# Shaping a nanobody against a phage-like protein

The target was a phage-like protein from Enterobacterales, or possibly one domain of it. The site addressed here spanned a helix late in the chain, the end of an earlier helix and an adjoining loop.

Target sequence: MAATAINFKHKPFDPTKKHIRINEVREMVWRSTSWIYAEMKKGNFPASVKISPCLCVWRTEDVENYLIETAKRIGSGVVEGASK

Starting nanobody: QVQLQESGGGLVQAGGSLRLSCAASERIIQRYMVGWYRQAPGKEREFVATISHRTSPGYADSVKGRFTISRDNAKNTVYLQMNSLKPEDTAVYYCAALRTRGDYESPYWGQGTQVTVSS

This is the structural model for those sequences.
Amino acid sequence: MAATAINFKHKPFDPTKKHIRINEVREMVWRSTSWIYAEMKKGNFPASVKISPCLCVWRTEDVENYLIETAKRIGSGVVEGASK
Amino acid sequence: QVQLQESGGGLVQAGGSLRLSCAASERIIQRYMVGWYRQAPGKEREFVATISHRTSPGYADSVKGRFTISRDNAKNTVYLQMNSLKPEDTAVYYCAALRTRGDYESPYWGQGTQVTVSS
């Protein structure tokens, strides 16, 4: 079975979804702000949405799904083609 | 230093139930993801379930609807309720405290507890 990379393309703002700011993202993933933006630039972390000149947000569900998929990968050994 | 201790494993007949516990030495379950994993002889360790303070629980497809992960923050303990057990659930079950994906950090693992499901 082929593994598919998670698509972290930029999504439009959806006001029906819960959103969080950078400080909450940092608390959820336990990483620095610079780490988060570096991973976003590589396409390895969910993209943010800029909703005003001074406000960027992330969909909460995208960060949660990132964490669940990470847990699946860490503990199940190396699946061939984790980056297929 | 974080220490994790699993308990609650044992021998049970197919269709039975067990509840596993993962007790932490510090307030880790409020800040980290805690996961349950299992490894049967001759097989790779596989993901079973995960829970964190800020996310809904996640489950492997093979256990959805039968296993429930929960936490008790006051006791620093994560539980795995296993119902409708099958012989294929036989494995050593491990809990782990996970940092999110990062190349420089490893999870903290418990010692493991054996679960054996007889037909």

Nothing here rests on binding measurements; all structures and effects were predicted. Residues were numbered sequentially along each chain, not by an antibody scheme.

At the start, the nanobody's framework residues Y37, R45, F47 and W109 lay along the target's later helix, around A71, K72 and G75. Its three binding loops (CDR1 to CDR3) added M33, T50, L98 and P107 to that contact. Binder R54 and T55 reached target E27 and M28 on the earlier helix, and binder Y104 met target R31 in the loop.

Each candidate carried one replacement and was compared with the reference, the best design up to that point.

## CDR2 and CDR3 around the helix and loop

With Y59E, binding was expected to stay level with the reference. Neither tyrosine nor glutamate at this CDR2 position kept contact with the target, which probably explains why a new charge mattered so little.

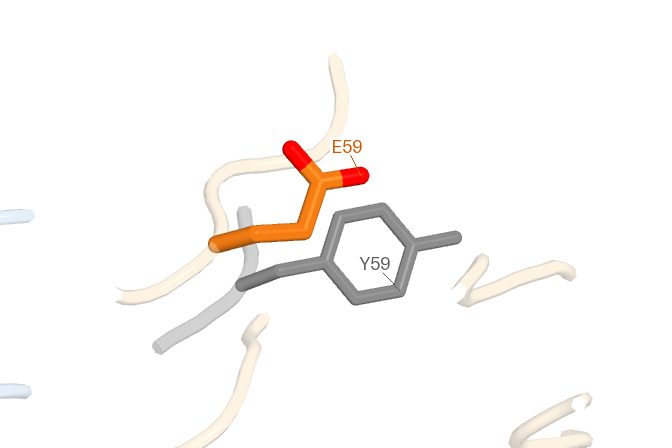
Y59E is shown with the old side chain gray and the new one orange; target residues, blue in close-ups, were too distant to draw here. In every panel, a dashed line is a polar contact in that particular model; only those that persist from model to model count as bonds in the text.

G58Y left predicted binding essentially unchanged. In CDR2, glycine had only grazed target I68, whereas tyrosine rested against I68 and K72. The added contact brought no evident gain, so glycine stayed.

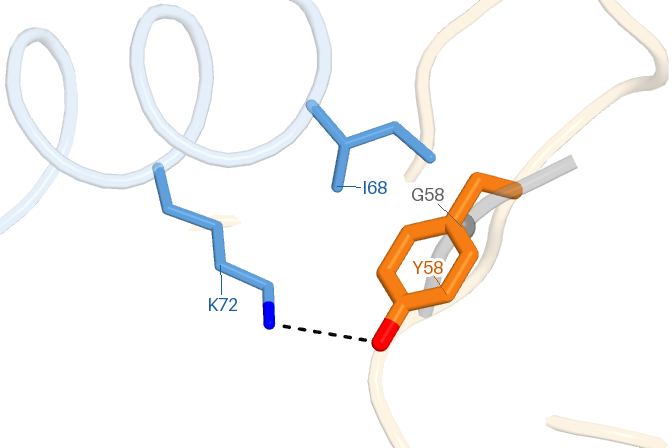
G58Y is shown with target I68 and K72.

After T100G, the modelled affinity was about the same. This CDR3 threonine had brushed target V29 and R31, while glycine formed a backbone hydrogen bond to that arginine in a shifted pose. Glycine's flexibility may have offset the bond, and the replacement was not kept.

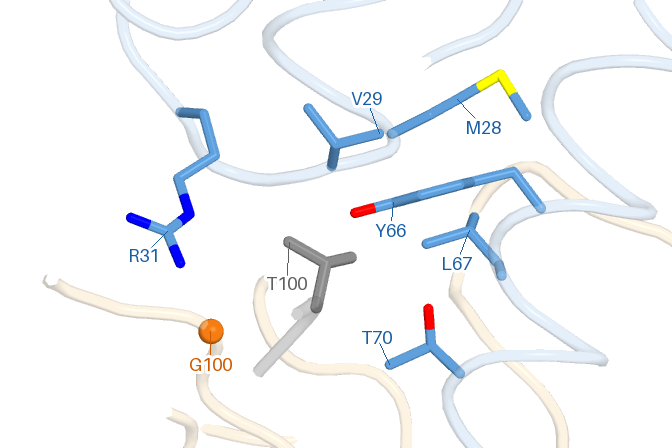
T100G is shown with nearby target residues, including V29 and R31.

With T50V in CDR2, computed binding again matched the reference. Valine resembles threonine with a methyl group in place of the hydroxyl, and it kept the contact with target A71 while adding I68. Either small, branched residue seemed to fit, and threonine remained.

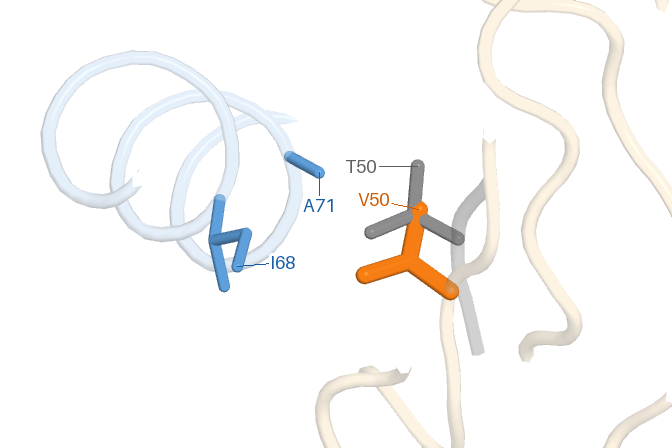
T50V is shown with target I68 and A71.

Y104L made no appreciable difference to predicted binding. The CDR3 tyrosine had lain against target R31, which leucine scarcely reached. Binder R101 meanwhile met target W30, perhaps compensating.

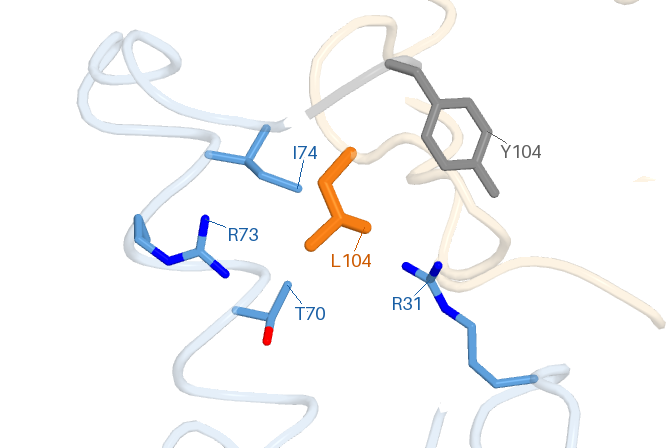
Y104L is shown with target R31, T70, R73 and I74, the old binder overlaid on the new pose.

After Y104S, the expected affinity was also much the same. Serine gave up the contact with target R31, while binder H53 gained one with target W30. Together with the leucine result, this suggested that the ring at 104 was dispensable. The starting design remained the reference.

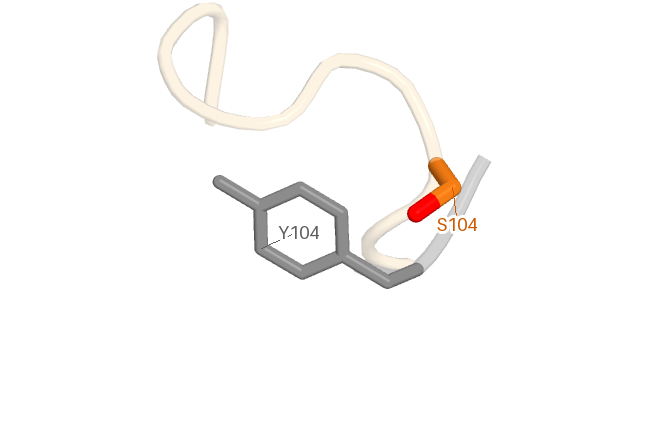
Y104S is shown with the old binder overlaid on the new pose and no target residue near enough to draw.

## CDR3 and CDR1 near target W30 and L67

With R99F, binding was expected to increase over the reference. Arginine at this CDR3 position had no lasting target contact, but phenylalanine settled against target L67 and T70. Binder R31 also gained a backbone hydrogen bond to target W30. Covering nonpolar helix surface with a ring plausibly helped, and this candidate became the reference.

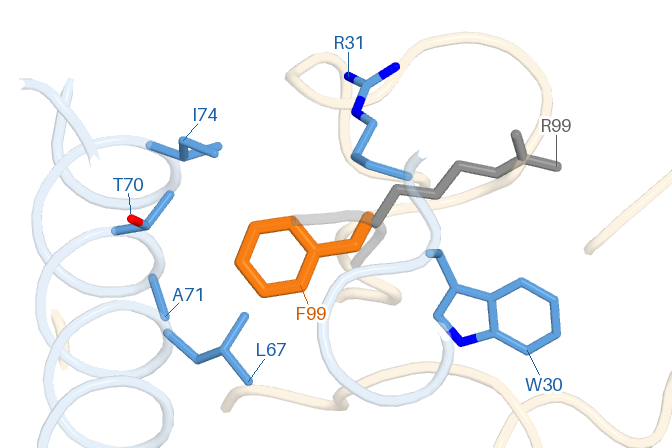
R99F is shown with surrounding target residues, including W30, L67 and T70.

M33V weakened predicted binding. Valine in CDR1 still touched target L67, as methionine had, but the pose moved. Binder F99 lost target L67 and T70, and binder R54 lost its salt bridge to target E27, although binder T100 gained a hydrogen bond to the backbone of target V29. Methionine's longer, more flexible side chain may have suited the spacing better, and it was retained.

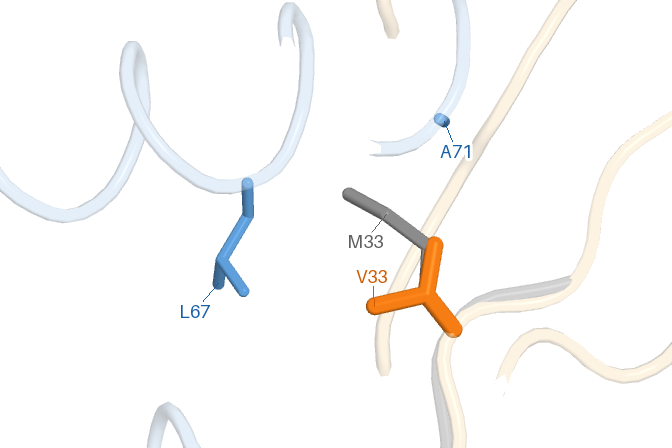
M33V is shown with target L67 and A71, the old binder overlaid on the new pose.

After E105W, the computed affinity was higher. The CDR3 glutamate had formed a salt bridge with target R73, whereas tryptophan nestled among target W30, L67, T70 and I74. Its broad ring apparently suited this largely nonpolar patch between loop and helix. The pose shifted, bringing binder M33 against target W30 and A71 and taking binder F99 off target L67 and T70. The new reference carried both R99F and E105W.

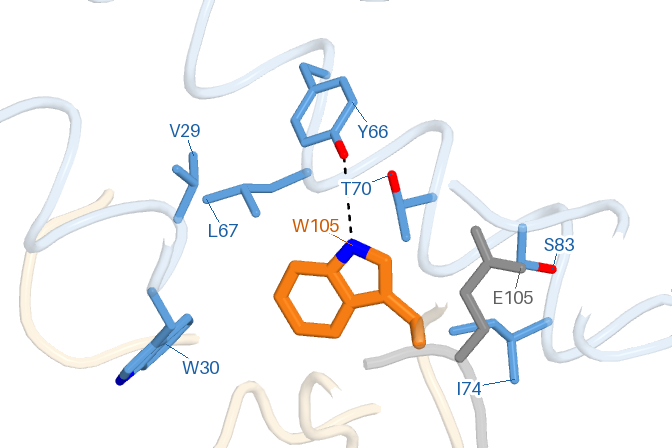
E105W is shown among target residues including W30, Y66, L67, T70 and I74.

## CDR3 between target R31 and I74

With T100S, binding was expected to fall below the reference. In the current pose, threonine lay against target R31 and hydrogen-bonded to the backbone of target W30. Serine kept that bond, touched W30 and hydrogen-bonded to R31. Elsewhere, however, binder M33 left target W30, and binder R45 and D103 lost hydrogen bonds to target G75 and R31, respectively. Those losses may have outweighed the local gains, and threonine stayed.

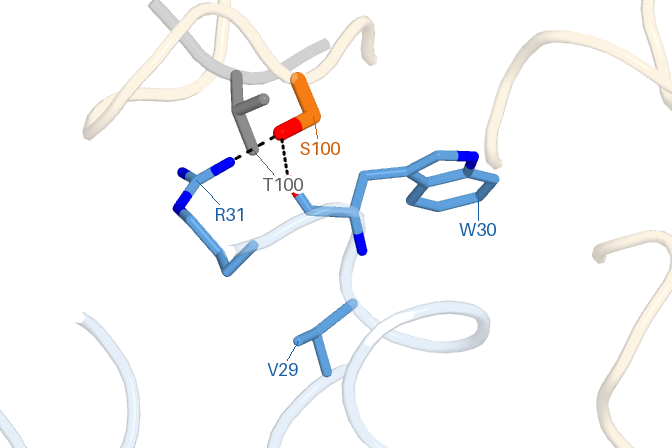
T100S is shown with target V29, W30 and R31.

Y104D strengthened predicted binding. By now the tyrosine lay against E80, G81 and K84 at the target's C-terminal end. Aspartate instead made a salt bridge with target R73 and a backbone hydrogen bond to target R31, as binder D103 lost its own bond to R31. The acid probably helped by giving R73 a partner again after the removal of binder E105. Leucine and serine had made no difference here, though in an earlier design, so they were imperfect controls. Y104D joined the reference.

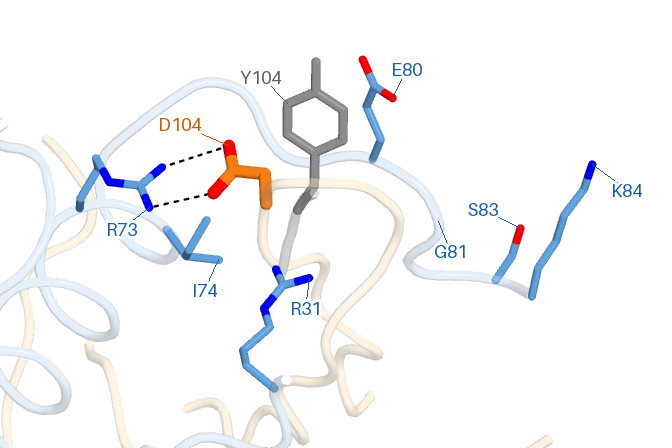
Y104D is shown with target residues including R31, R73, E80, G81 and K84.

After P107Y, the modelled affinity was far lower. Tyrosine preserved proline's contact with target I74, reached G75 and hydrogen-bonded to the backbone of A71. Yet binder M33 lost target T70 and A71, and binder T50 lost target I68. The bulky ring may have disturbed the fit against the helix, or proline's rigidity may have been holding CDR3 in shape. Proline was kept.

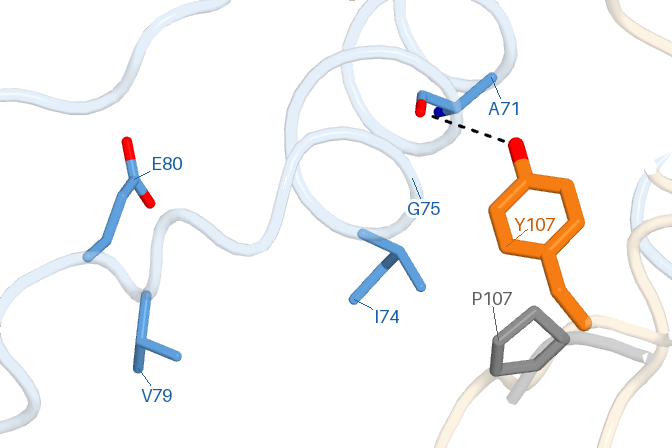
P107Y is shown with target residues including A71, I74 and G75.

With W105G, binding was expected to drop sharply. Tryptophan had contacted target W30, L67, T70 and I74 and hydrogen-bonded to Y66, while glycine merely skimmed target R31. The pose shifted, and new contacts from binder R31 and Y32 to target W30 did not make up the loss. This supported a role for W105 as an anchor, and it stayed.

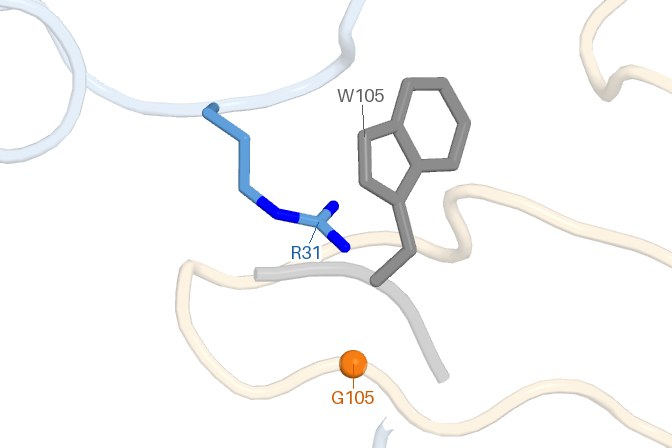
W105G is shown with target R31, the old binder overlaid on the new pose.

## CDR2 and CDR3 along the rim

H53N weakened computed binding. The CDR2 histidine had rested on target W30, but asparagine found no stable partner, and binder D103 also lost a hydrogen bond to target W35. A flat ring probably suited the tryptophan surface better than a small amide did. The reference was unchanged.

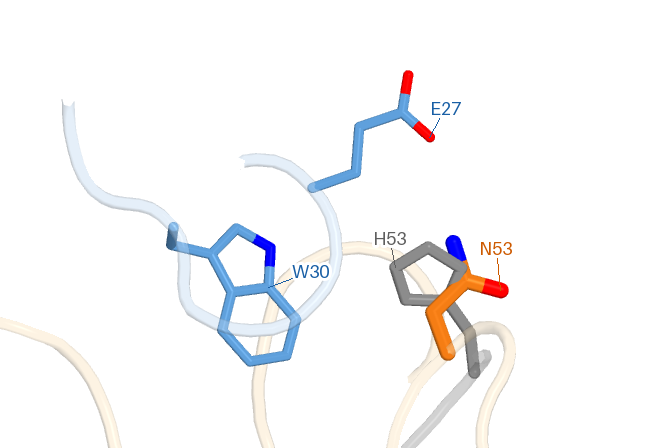
H53N is shown with target E27 and W30.

After T55G, the predicted affinity was lower. Removing this CDR2 side chain ended its contact with target E64, and neighboring binder S56 lost its backbone hydrogen bond to the same residue. Binder H53 and R54 gained contacts on the earlier helix, but binder W105 lost target W30. Threonine may have steadied the loop, and it was retained.

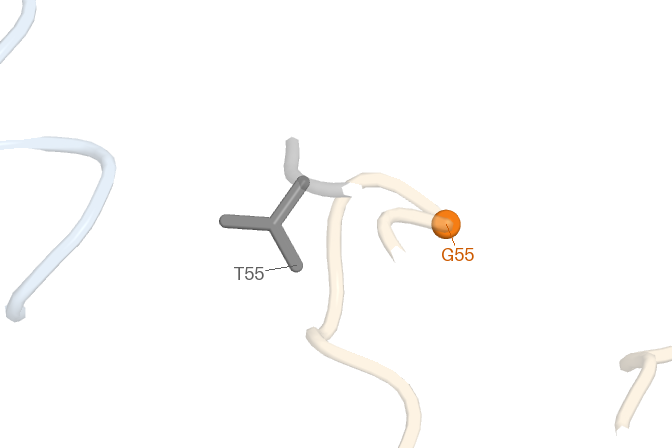
T55G is shown with the old binder overlaid on the new pose and no target residue within drawing distance.

With R101Y, binding was expected to decrease. Both residues at this CDR3 position made only glancing contact with target R31, so the local contacts did not explain the result. Loss of the bond between binder D103 and target W35 may have contributed. Arginine stayed.

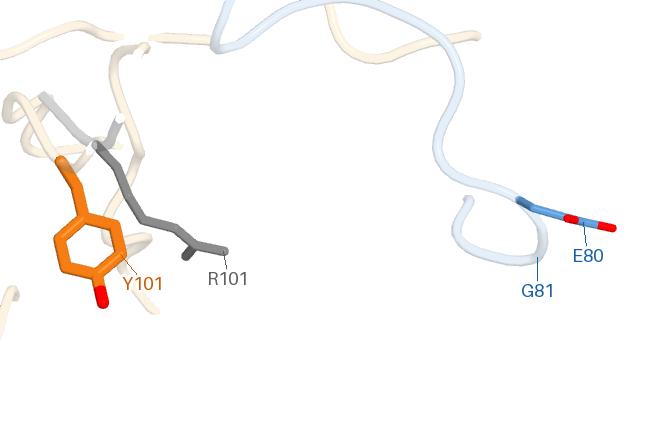
R101Y is shown with target E80 and G81.

G58L weakened modelled binding and was not kept. Where the CDR2 glycine had hardly reached target I68, leucine pressed against E64, L67 and I68. However, binder T50 lost target I68, and binder M33 lost target T70 and A71. Tyrosine had been tolerated here in the starting design, so size alone seemed an incomplete explanation. In neither case did extra contact improve the prediction.

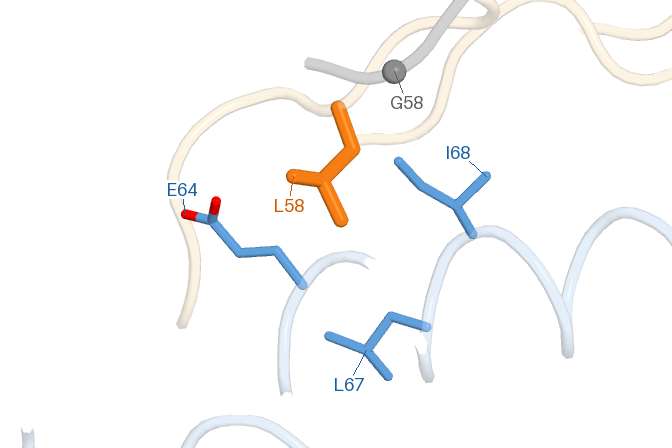
G58L is shown with target E64, L67 and I68.

## The interface as a whole

The best design combined R99F, Y104D and E105W, all in CDR3. It was predicted to bind far better than the start, with moderate confidence in the modelled interface.

Final nanobody: QVQLQESGGGLVQAGGSLRLSCAASERIIQRYMVGWYRQAPGKEREFVATISHRTSPGYADSVKGRFTISRDNAKNTVYLQMNSLKPEDTAVYYCAALFTRGDDWSPYWGQGTQVTVSS

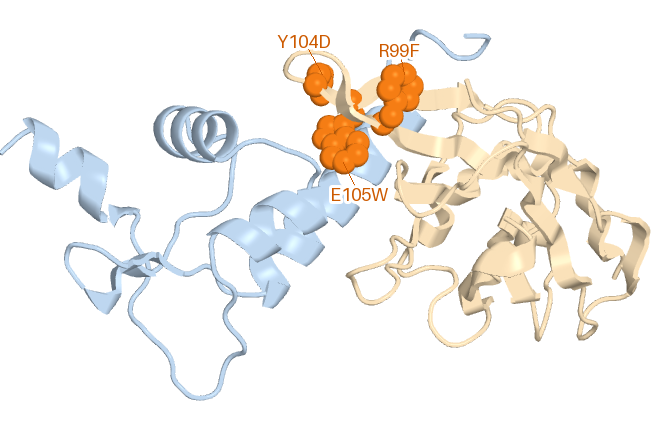
The final complex is shown with the target pale blue, the binder pale orange and the side chains that differ from the start as orange spheres.

Against this target, the predictions favored a large aromatic residue at binder position 105, covering target W30, L67, T70 and I74, beside an acidic residue at 104 paired with target R73. They also preferred phenylalanine to arginine at 99, although its contacts disappeared once W105 arrived and its value was not retested. Binder Y37, R45, F47 and W109 held the later helix, and binder R54 paired with target E27, but none of these was varied.

Around that core, the predictions favored keeping the binder's long, nonpolar M33, the ring of H53, threonines at 55 and 100, arginine at 101 and proline at 107. They argued most strongly against stripping the side chain from 105 or placing tyrosine at 107. More broadly, they disfavored replacements that won local contacts while loosening the hold of binder M33 and T50 on the target's helix.